# Mutating a nanobody against a DUF3368 protein

The nanobody covered a largely hydrophobic patch on a DUF3368 domain-containing protein from Chloroflexota. Most of this surface was a looping stretch rich in leucine and isoleucine, bordered by a helix and a strand.

Target sequence: MRVGPVIANNTPLVAYWSISRLDILQTLFEEILIPPAIRDEFLASIPLDRFQSLLIAPWIKVVPLARPSAVDAFAGLDRGEAEVIALAQVQEARLVLLDERRARRYATRMSLPVSGTLGVLLLAKQEGLIEAVKPLMSGLIDSGLYVHRDLVDRITLLAGE

Starting nanobody: EVQLVESGGGLVRAGGSLRLSCAASLRTSSNVIIIMGWFRQDPGKEREFVAAIRWSSGETSYPDSVKGRFTISKDNARNAVYLQMNNLKPEDTAVYYCAVGYYDKDSGEVDFYWGQGTQVTVSS

Computed backbone of the complex, before any changes:
């Protein structure tokens, strides 16, 4: 049974877009919600020579905050992260995709389930959508995703690779 | 519904210049242009990126094959882009397509549209 939406920050979207694997997100989650600040960040992140891939898929929905001032409660977060967490709270999200440590801590304190860009790969392997995490993880890193070595090792170990 | 009106193609000798124009007719004031640019295509091949400009910042990008010879510029009031093509070479011969990426702030959807194309022919 699905309870609450999946809401994403910019980093997971750009990462999977960069390796042409947004299909993984669609298959795992069916629908993803993003606040307007994340749409703006994503569109600003697209390299100009790939703008024909600019189309945000119909299964990624932009949902504005009913109360934009709700972001004021999240000191120290950039606007995108604050909107993601505020939207996730209001929408009672079943999962929030976040990579930045401070943003993840806010979400965890609010009892929102959190995963990150690499955690999605592990879930995808567990669901049989990919055969191995290492090749895709390498592709994400090569495309510019900054990842601490400890996380890479942990994801690899958890995947049994 | 968006329409792109392209013009400025034609026949020119190698070493010559052409200026392409493209104007976007956006459906409503809720449409916001993100990027406009140009691609080109030989028959039977995939479209090749030629130039683009990010609407908000004015940032431009070109592949090495045209860098230094082609210049993209924009006119915000007309929702238009221009491609100044200098020192044209026979390998620049192609159909040039204008393209626009935009979003609708009412629906939140992002769309991408191609123009009909304009022929550029460079003879040696």
């Amino acid at each position: 049974m699905r309870v609450g939406p999946v809401i994403a920050n910019n980093t997971p979207l750009v990462a999977y877009w960069s390796i042409s694997r947004l299909d993984i997100l669609q298959t795992l989650f069916e629908e993803i919600l993003i606040p307007p600040a994340i749409r703006d960040e994503f569109l600003a992140s697209i390299p100009l020579d790939r703008f024909q891939s600019l189309l945000i898929a119909p299964w990624i929905k932009v949902v504005p905050l009913a109360r934009p001032s709700a972001v004021d409660a999240f000191a120290g977060l950039d606007r995108g992260e604050a909107e993601v967490i505020a939207l996730a709270q209001v929408q009672e999200a079943r999962l929030v995709l976040l990579d930045e440590r401070r943003a993840r801590r806010y979400a965890t304190r609010m009892s929102l389930p959190v995963s990150g860009t690499l955690g999605v790969l592990l879930l995808a392997k567990q669901e049989g959508l990919i055969e191995a995490v290492k090749p895709l993880m390498s592709g994400l890193i090569d495309s510019g995703l900054y990842v601490h070595r400890d996380l890479v090792d942990r994801i690899t170990l958890l995947a049994g690779e | 519904e968006v329409q792109l009106v392209e013009s400025g193609g034609g026949l020119v000798r190698a070493g010559g210049s052409l200026r392409l124009s493209c104007a976007a007719s956006l459906r409503t004031s809720s449409n916001v242009i993100i990027i406009m640019g140009w691609f080109r295509q030989d028959p039977g091949k995939e479209r090749e990126f030629v130039a683009a400009i990010r609407w908000s910042s004015g940032e431009t990008s070109y592949p090495d094959s045209v860098k230094g010879r082609f210049t993209i510029s924009k006119d915000n009031a007309r929702n238009a882009v221009y491609l100044q093509m200098n020192n044209l070479k026979p390998e620049d011969t192609a159909v040039y397509y204008c393209a626009v990426g935009y979003y609708d702030k009412d629906s939140g959807e992002v769309d991408f549209y191609w123009g009909q194309g304009t022929q550029v022919t460079v003879s040696s």

All structures and outcomes here were computed, and experiments might tell a different story. Residues are numbered sequentially along each chain, without an antibody numbering scheme.

Initially, the binder's Ile35, Phe39, Ala52, Ala99 and Phe112 surrounded target Phe51, while Ile35, Phe49 and CDR2 enclosed target Leu48. Binder Arg54 hydrogen-bonded to the target backbone, and CDR3 reached target Arg39 and Ile56. Each mutant was compared with its parent, the best design up to that point.

## M36Y, T60S and Y103W

This mutant ranked lower than the starting nanobody. In the parent, Tyr103 in CDR3 lay against target Arg39, while Met36 and Thr60 only grazed target Phe51 and Leu48, respectively. The mutant could not be placed reliably, so crowding by the larger rings remained a guess.

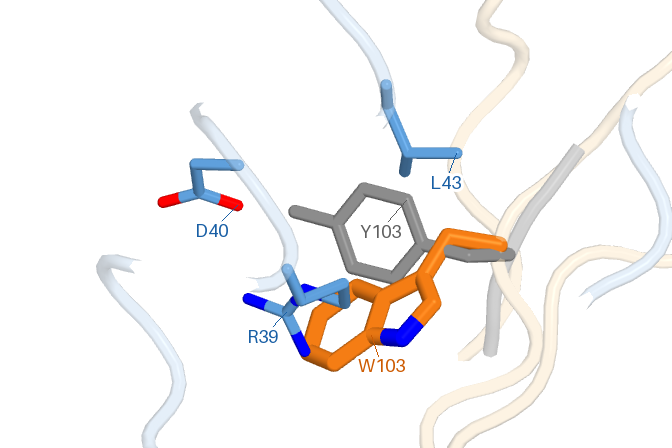
Y103W overlaid on the parent's pose near target Arg39, Asp40 and Leu43, with the old side chain gray, the new one orange and target residues blue. The close-ups each come from a single predicted structure, whose polar contacts are dashed; some don't hold up in repeat predictions, and the text doesn't count them.

## E109K and V110Y

Predicted binding was reduced. In CDR3, Glu109 had made no lasting contact, but Val110 had nestled against target Leu43, Leu54 and Ile56. Tyrosine may have been too large there, although the mutant's position was too uncertain to tell.

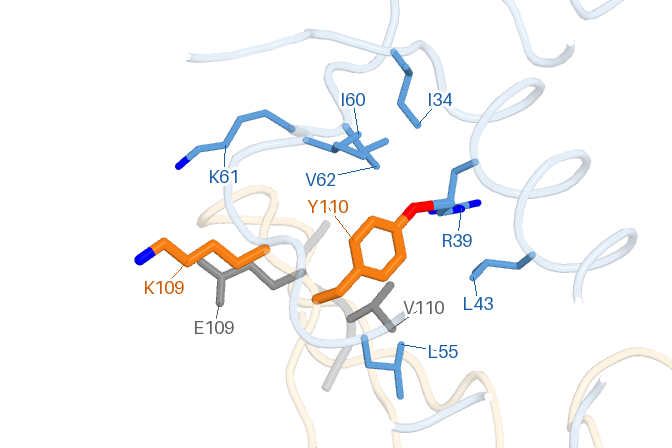
V110Y and E109K, with target residues including Arg39, Leu43 and Leu55.

## I35Y and G37Q

These CDR1 mutations were predicted to destabilize the complex. Ile35 had touched target Leu48 and Phe51, and Gly37 had skimmed Phe51. No dependable binding arrangement emerged, possibly because both replacements added bulk beside that ring.

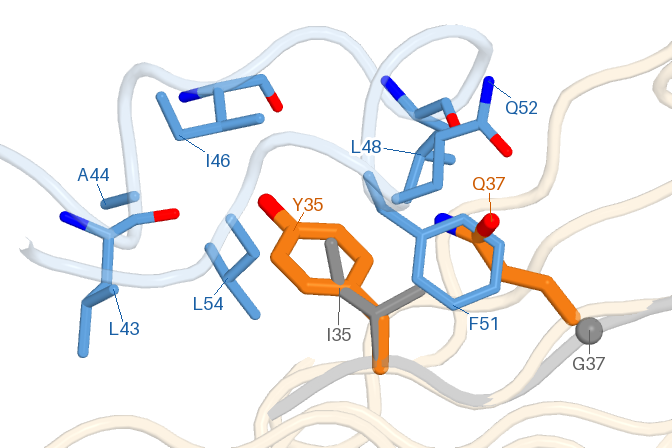
I35Y and G37Q overlaid on the parent's pose near target Leu48 and Phe51.

## I35V and Y103E

The pair ranked higher and became the parent. Val35 kept the contacts with target Leu48 and Phe51 despite being a carbon smaller. Glu103 stayed against target Arg39 and added a salt bridge. That charge pairing plausibly helped, though it was not tested alone.

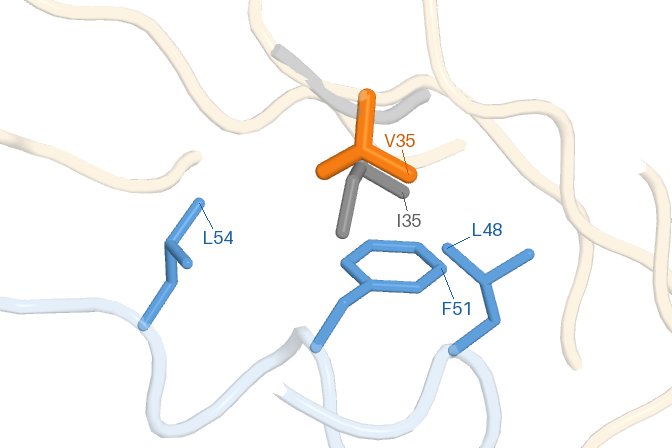
I35V beside target Leu48, Phe51 and Leu54.

## T60D and F112D

Predicted binding fell sharply. Thr60 in CDR2 had been marginal to target Leu48, whereas Phe112 in CDR3 had rested on target Phe51 and Gln52. The mutant's placement was unresolved, but trading an aromatic ring for a charge beside Phe51 was probably costly.

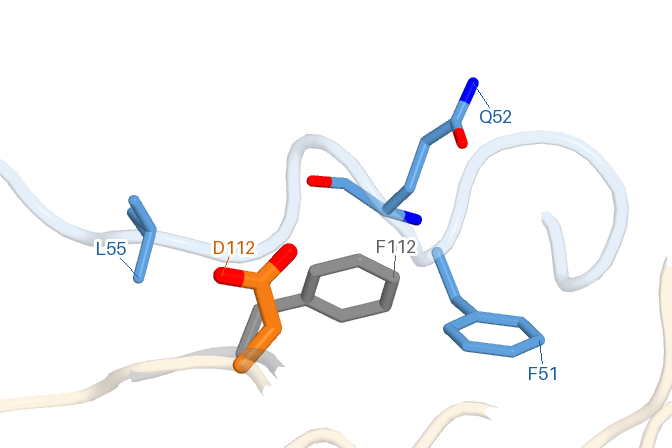
F112D overlaid on the parent's pose near target Phe51, Gln52 and Leu55.

## G101N and G108Q

This mutant ranked far lower. Both CDR3 glycines had made only glancing contacts, Gly101 with target Leu54 and Gly108 with target Arg39 and Val62. Glycine permits tight turns and close approach, either of which may have been lost, but no trustworthy complex was available to check.

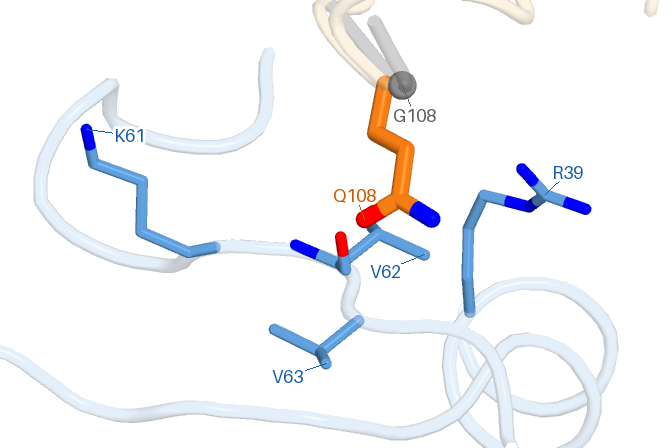
G108Q overlaid on the parent's pose near target Arg39, Lys61, Val62 and Val63.

## E103Y and V110A

Predicted binding improved, and both mutations were kept. The restored Tyr103 gave up the salt bridge but lay against target Arg39 and Leu43. Ala110 retained valine's contacts with target Leu54 and Ile56 and added a backbone-to-backbone hydrogen bond with Ile56. Binder Glu109 also reached target Pro58, while binder Arg54 lost contact with target Ala44. The smaller alanine may have let the two backbones draw together.

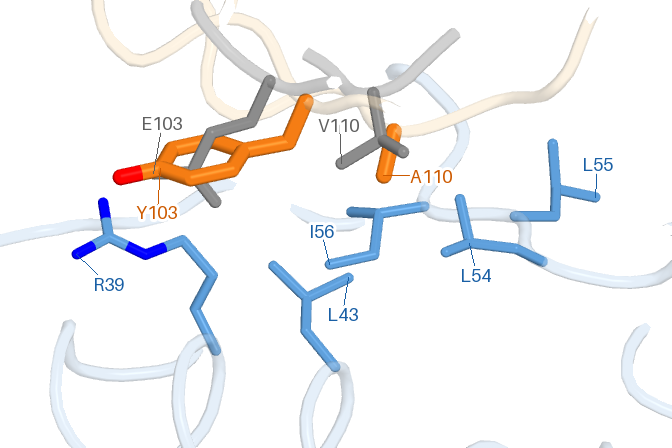
V110A and E103Y among target Arg39, Leu43, Leu54 and Ile56.

## G108W and A110V

These mutations were predicted to destabilize the complex strongly. Trp108 made fuller contact than glycine, leaning on target Arg39 and Val62, and binder Arg54 regained target Ala44. However, Val110 kept only target Leu54, losing both contact and hydrogen bond with Ile56, and Glu109 left target Pro58. The added bulk seemed to displace CDR3 at a cost that the new contacts could not repay.

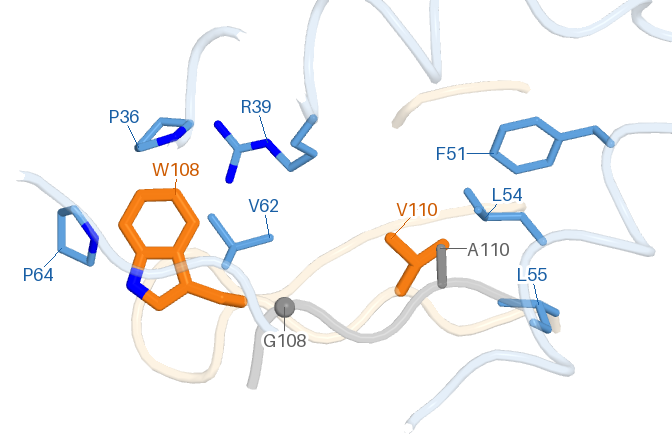
G108W and A110V, with target residues including Arg39, Leu54 and Val62.

## A99I and D111Y

The mutant ranked well below its parent. In CDR3, Ala99 had sat against target Phe51, and Asp111 had brushed target Leu54 and Leu55. With the new interface uncertain, one possible explanation was that isoleucine left too little room for Phe51.

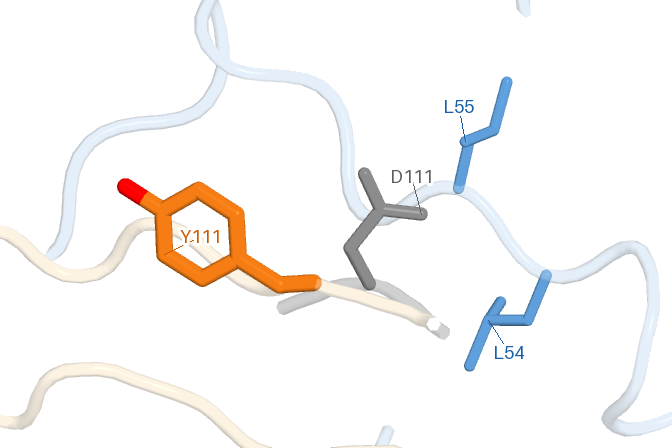
D111Y beside target Leu54 and Leu55.

## V35I, D106A and E109K

Predicted binding improved greatly, making this the new parent. Ile35 touched target Leu48 and Phe51 as valine had, and position 106 had no persistent contact before or after. Lys109 gave up target Pro58 and merely grazed Ile56, and Ala110 lost target Leu54. Meanwhile, Tyr103 gained a hydrogen bond to target Arg39 and contact with Ile56.

Removing two negative charges may have resettled CDR3, but the mutated residues' own contacts did not explain the gain. E109K had also appeared in a lower-ranked mutant, alongside V110Y.

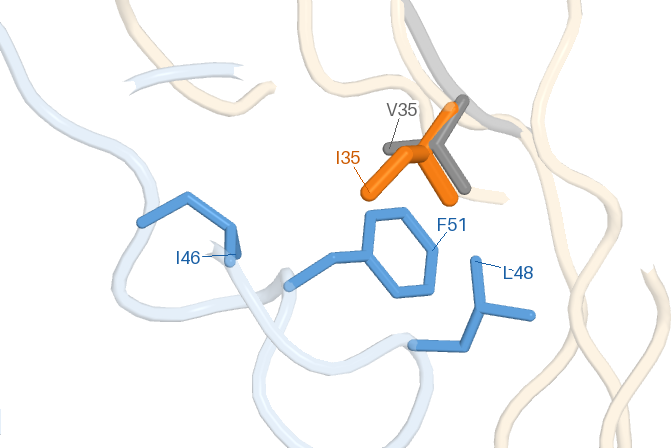
V35I beside target Ile46, Leu48 and Phe51.

## I53T and T60E

This CDR2 pair ranked much lower. Both original residues had only skirted target Leu48, and the mutant could not be positioned with confidence, so contacts offered little explanation. Ile53 may have supported the binder's own fold.

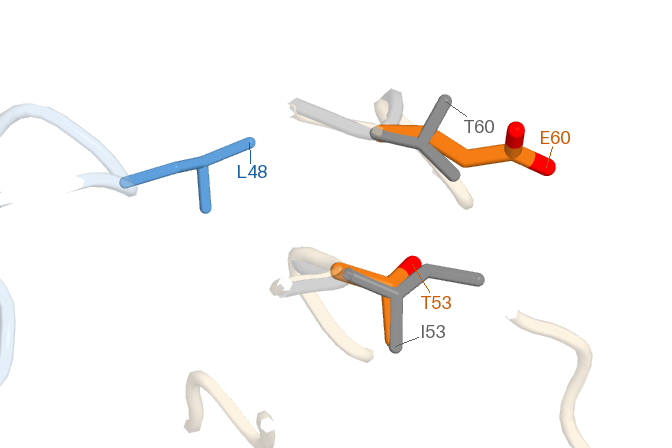
T60E and I53T overlaid on the parent's pose near target Leu48.

## I35S and G101F

A large reduction in binding was predicted, and the mutant's orientation was uncertain. Serine removed most of the hydrocarbon that Ile35 had presented to target Leu48 and Phe51. Phenylalanine added a ring where Gly101 had just reached target Phe51 and Leu54. A gap, a clash or both could have been responsible.

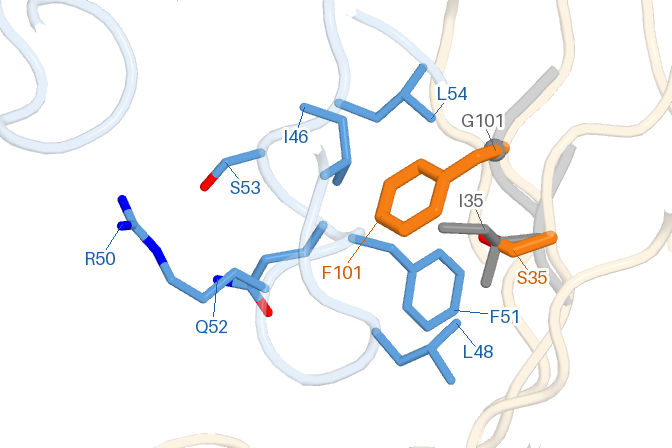
G101F and I35S overlaid on the parent's pose near target Leu48, Phe51 and Leu54.

## G37M and G101N

The mutations were predicted to destabilize the complex markedly. Both glycines had bordered target Phe51, with Gly101 also near target Leu54. No reliable complex was modelled, but their slight contacts may have reflected space that the target's ring needed.

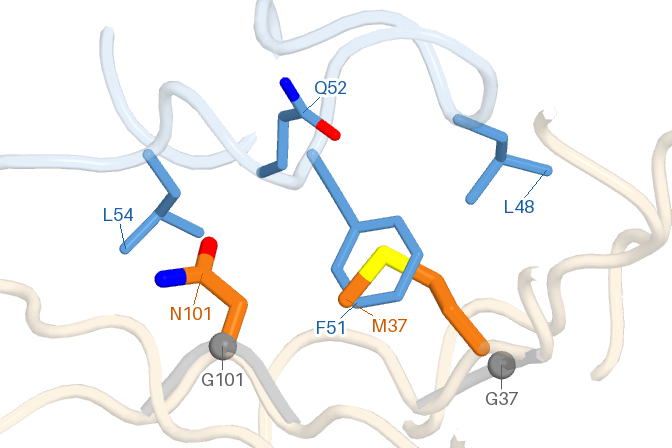
G101N and G37M overlaid on the parent's pose near target Leu48, Phe51 and Leu54.

## I35T and K109R

This mutant ranked far lower. The smaller, more polar Thr35 kept target Phe51 but lost Leu48, and Arg109 lacked even lysine's light touch on target Ile56. Tyr103 lost its hydrogen bond to target Arg39 and its contact with Ile56, and the backbone bond from Ala110 to Ile56 disappeared. Two modest substitutions thus appeared to loosen both parts of the interface.

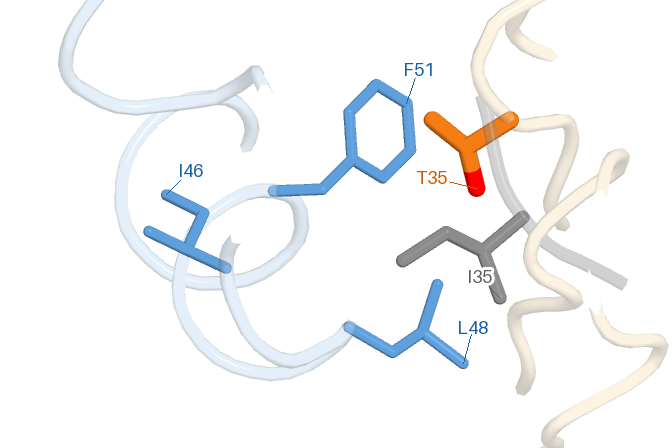
I35T beside target Ile46, Leu48 and Phe51.

## K109Q and D111N

Predicted binding improved, and the pair was carried forward. Gln109 lay against target Pro58, whereas lysine had only grazed Ile56. Asn111, like aspartate, stayed at the fringe of target Leu54 and Leu55. Binder Ala110 gained contact with target Leu55, and framework Trp114 with target Gln52. Neutral amides may have suited this nonpolar edge better than charges.

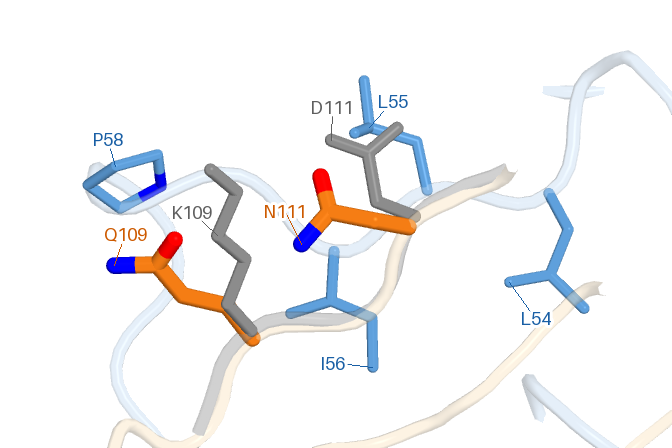
K109Q and D111N near target Leu54, Leu55, Ile56 and Pro58.

## A99M and V100F

Predicted binding dropped steeply. In CDR3, Ala99 had supported target Phe51, with Val100 at its margin. The mutant's placement was doubtful, but enlarging both residues may have overfilled the space around the ring.

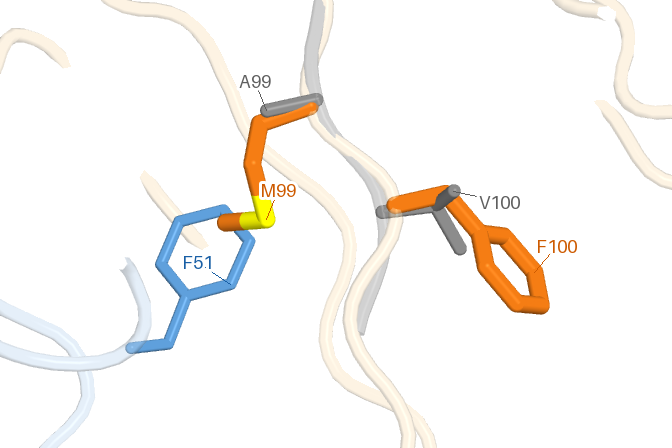
A99M and V100F overlaid on the parent's pose near target Phe51.

## R54V, S61T and A99V

The triple mutant ranked far below its parent and gave no dependable structure of the complex. Binder Arg54 had hydrogen-bonded to the backbone of target Leu43 and Ile46, which valine's side chain cannot do, and had touched target Leu48 along with Ser61. Losing those bonds, or crowding target Phe51 with Val99, could have explained the result.

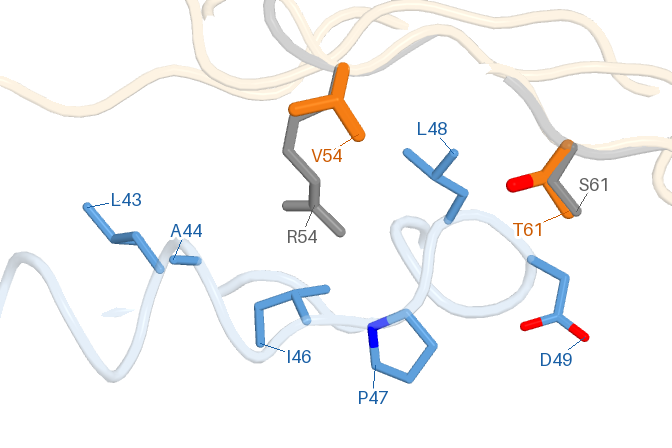
R54V and S61T overlaid on the parent's pose near target Leu43, Ile46 and Leu48.

## What the target wants from a binder

The best design was the K109Q and D111N mutant, which ranked far higher than the start and had a confidently modelled interface. Its net mutations were D106A, E109Q, V110A and D111N, all in CDR3.

Final nanobody: EVQLVESGGGLVRAGGSLRLSCAASLRTSSNVIIIMGWFRQDPGKEREFVAAIRWSSGETSYPDSVKGRFTISKDNARNAVYLQMNNLKPEDTAVYYCAVGYYDKASGQANFYWGQGTQVTVSS

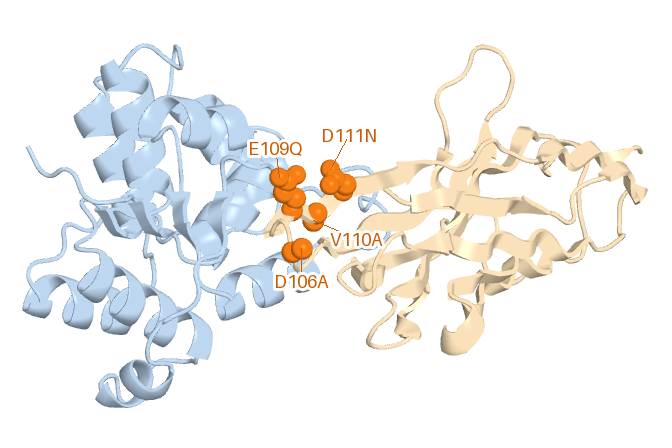
The final complex, with the target pale blue, the binder pale orange and side chains that differ from the start as orange spheres.

The predictions favored a snug hydrophobic enclosure for target Leu48 and Phe51. On the binder, that meant isoleucine or valine at 35, aromatic rings at 39, 49 and 112, and alanine at 52 and 99. Binder Arg54 supplied hydrogen bonds to the target backbone.

Along CDR3, they favored Tyr103 against target Arg39, a small Ala110 bonding backbone-to-backbone with target Ile56, and neutral residues at 106, 109 and 111. They argued against polar residues at 35, a charge at 112, a larger residue at 99, and replacing the glycines at 37, 101 or 108. Because every mutant carried several mutations, these preferences remained inferences from combinations.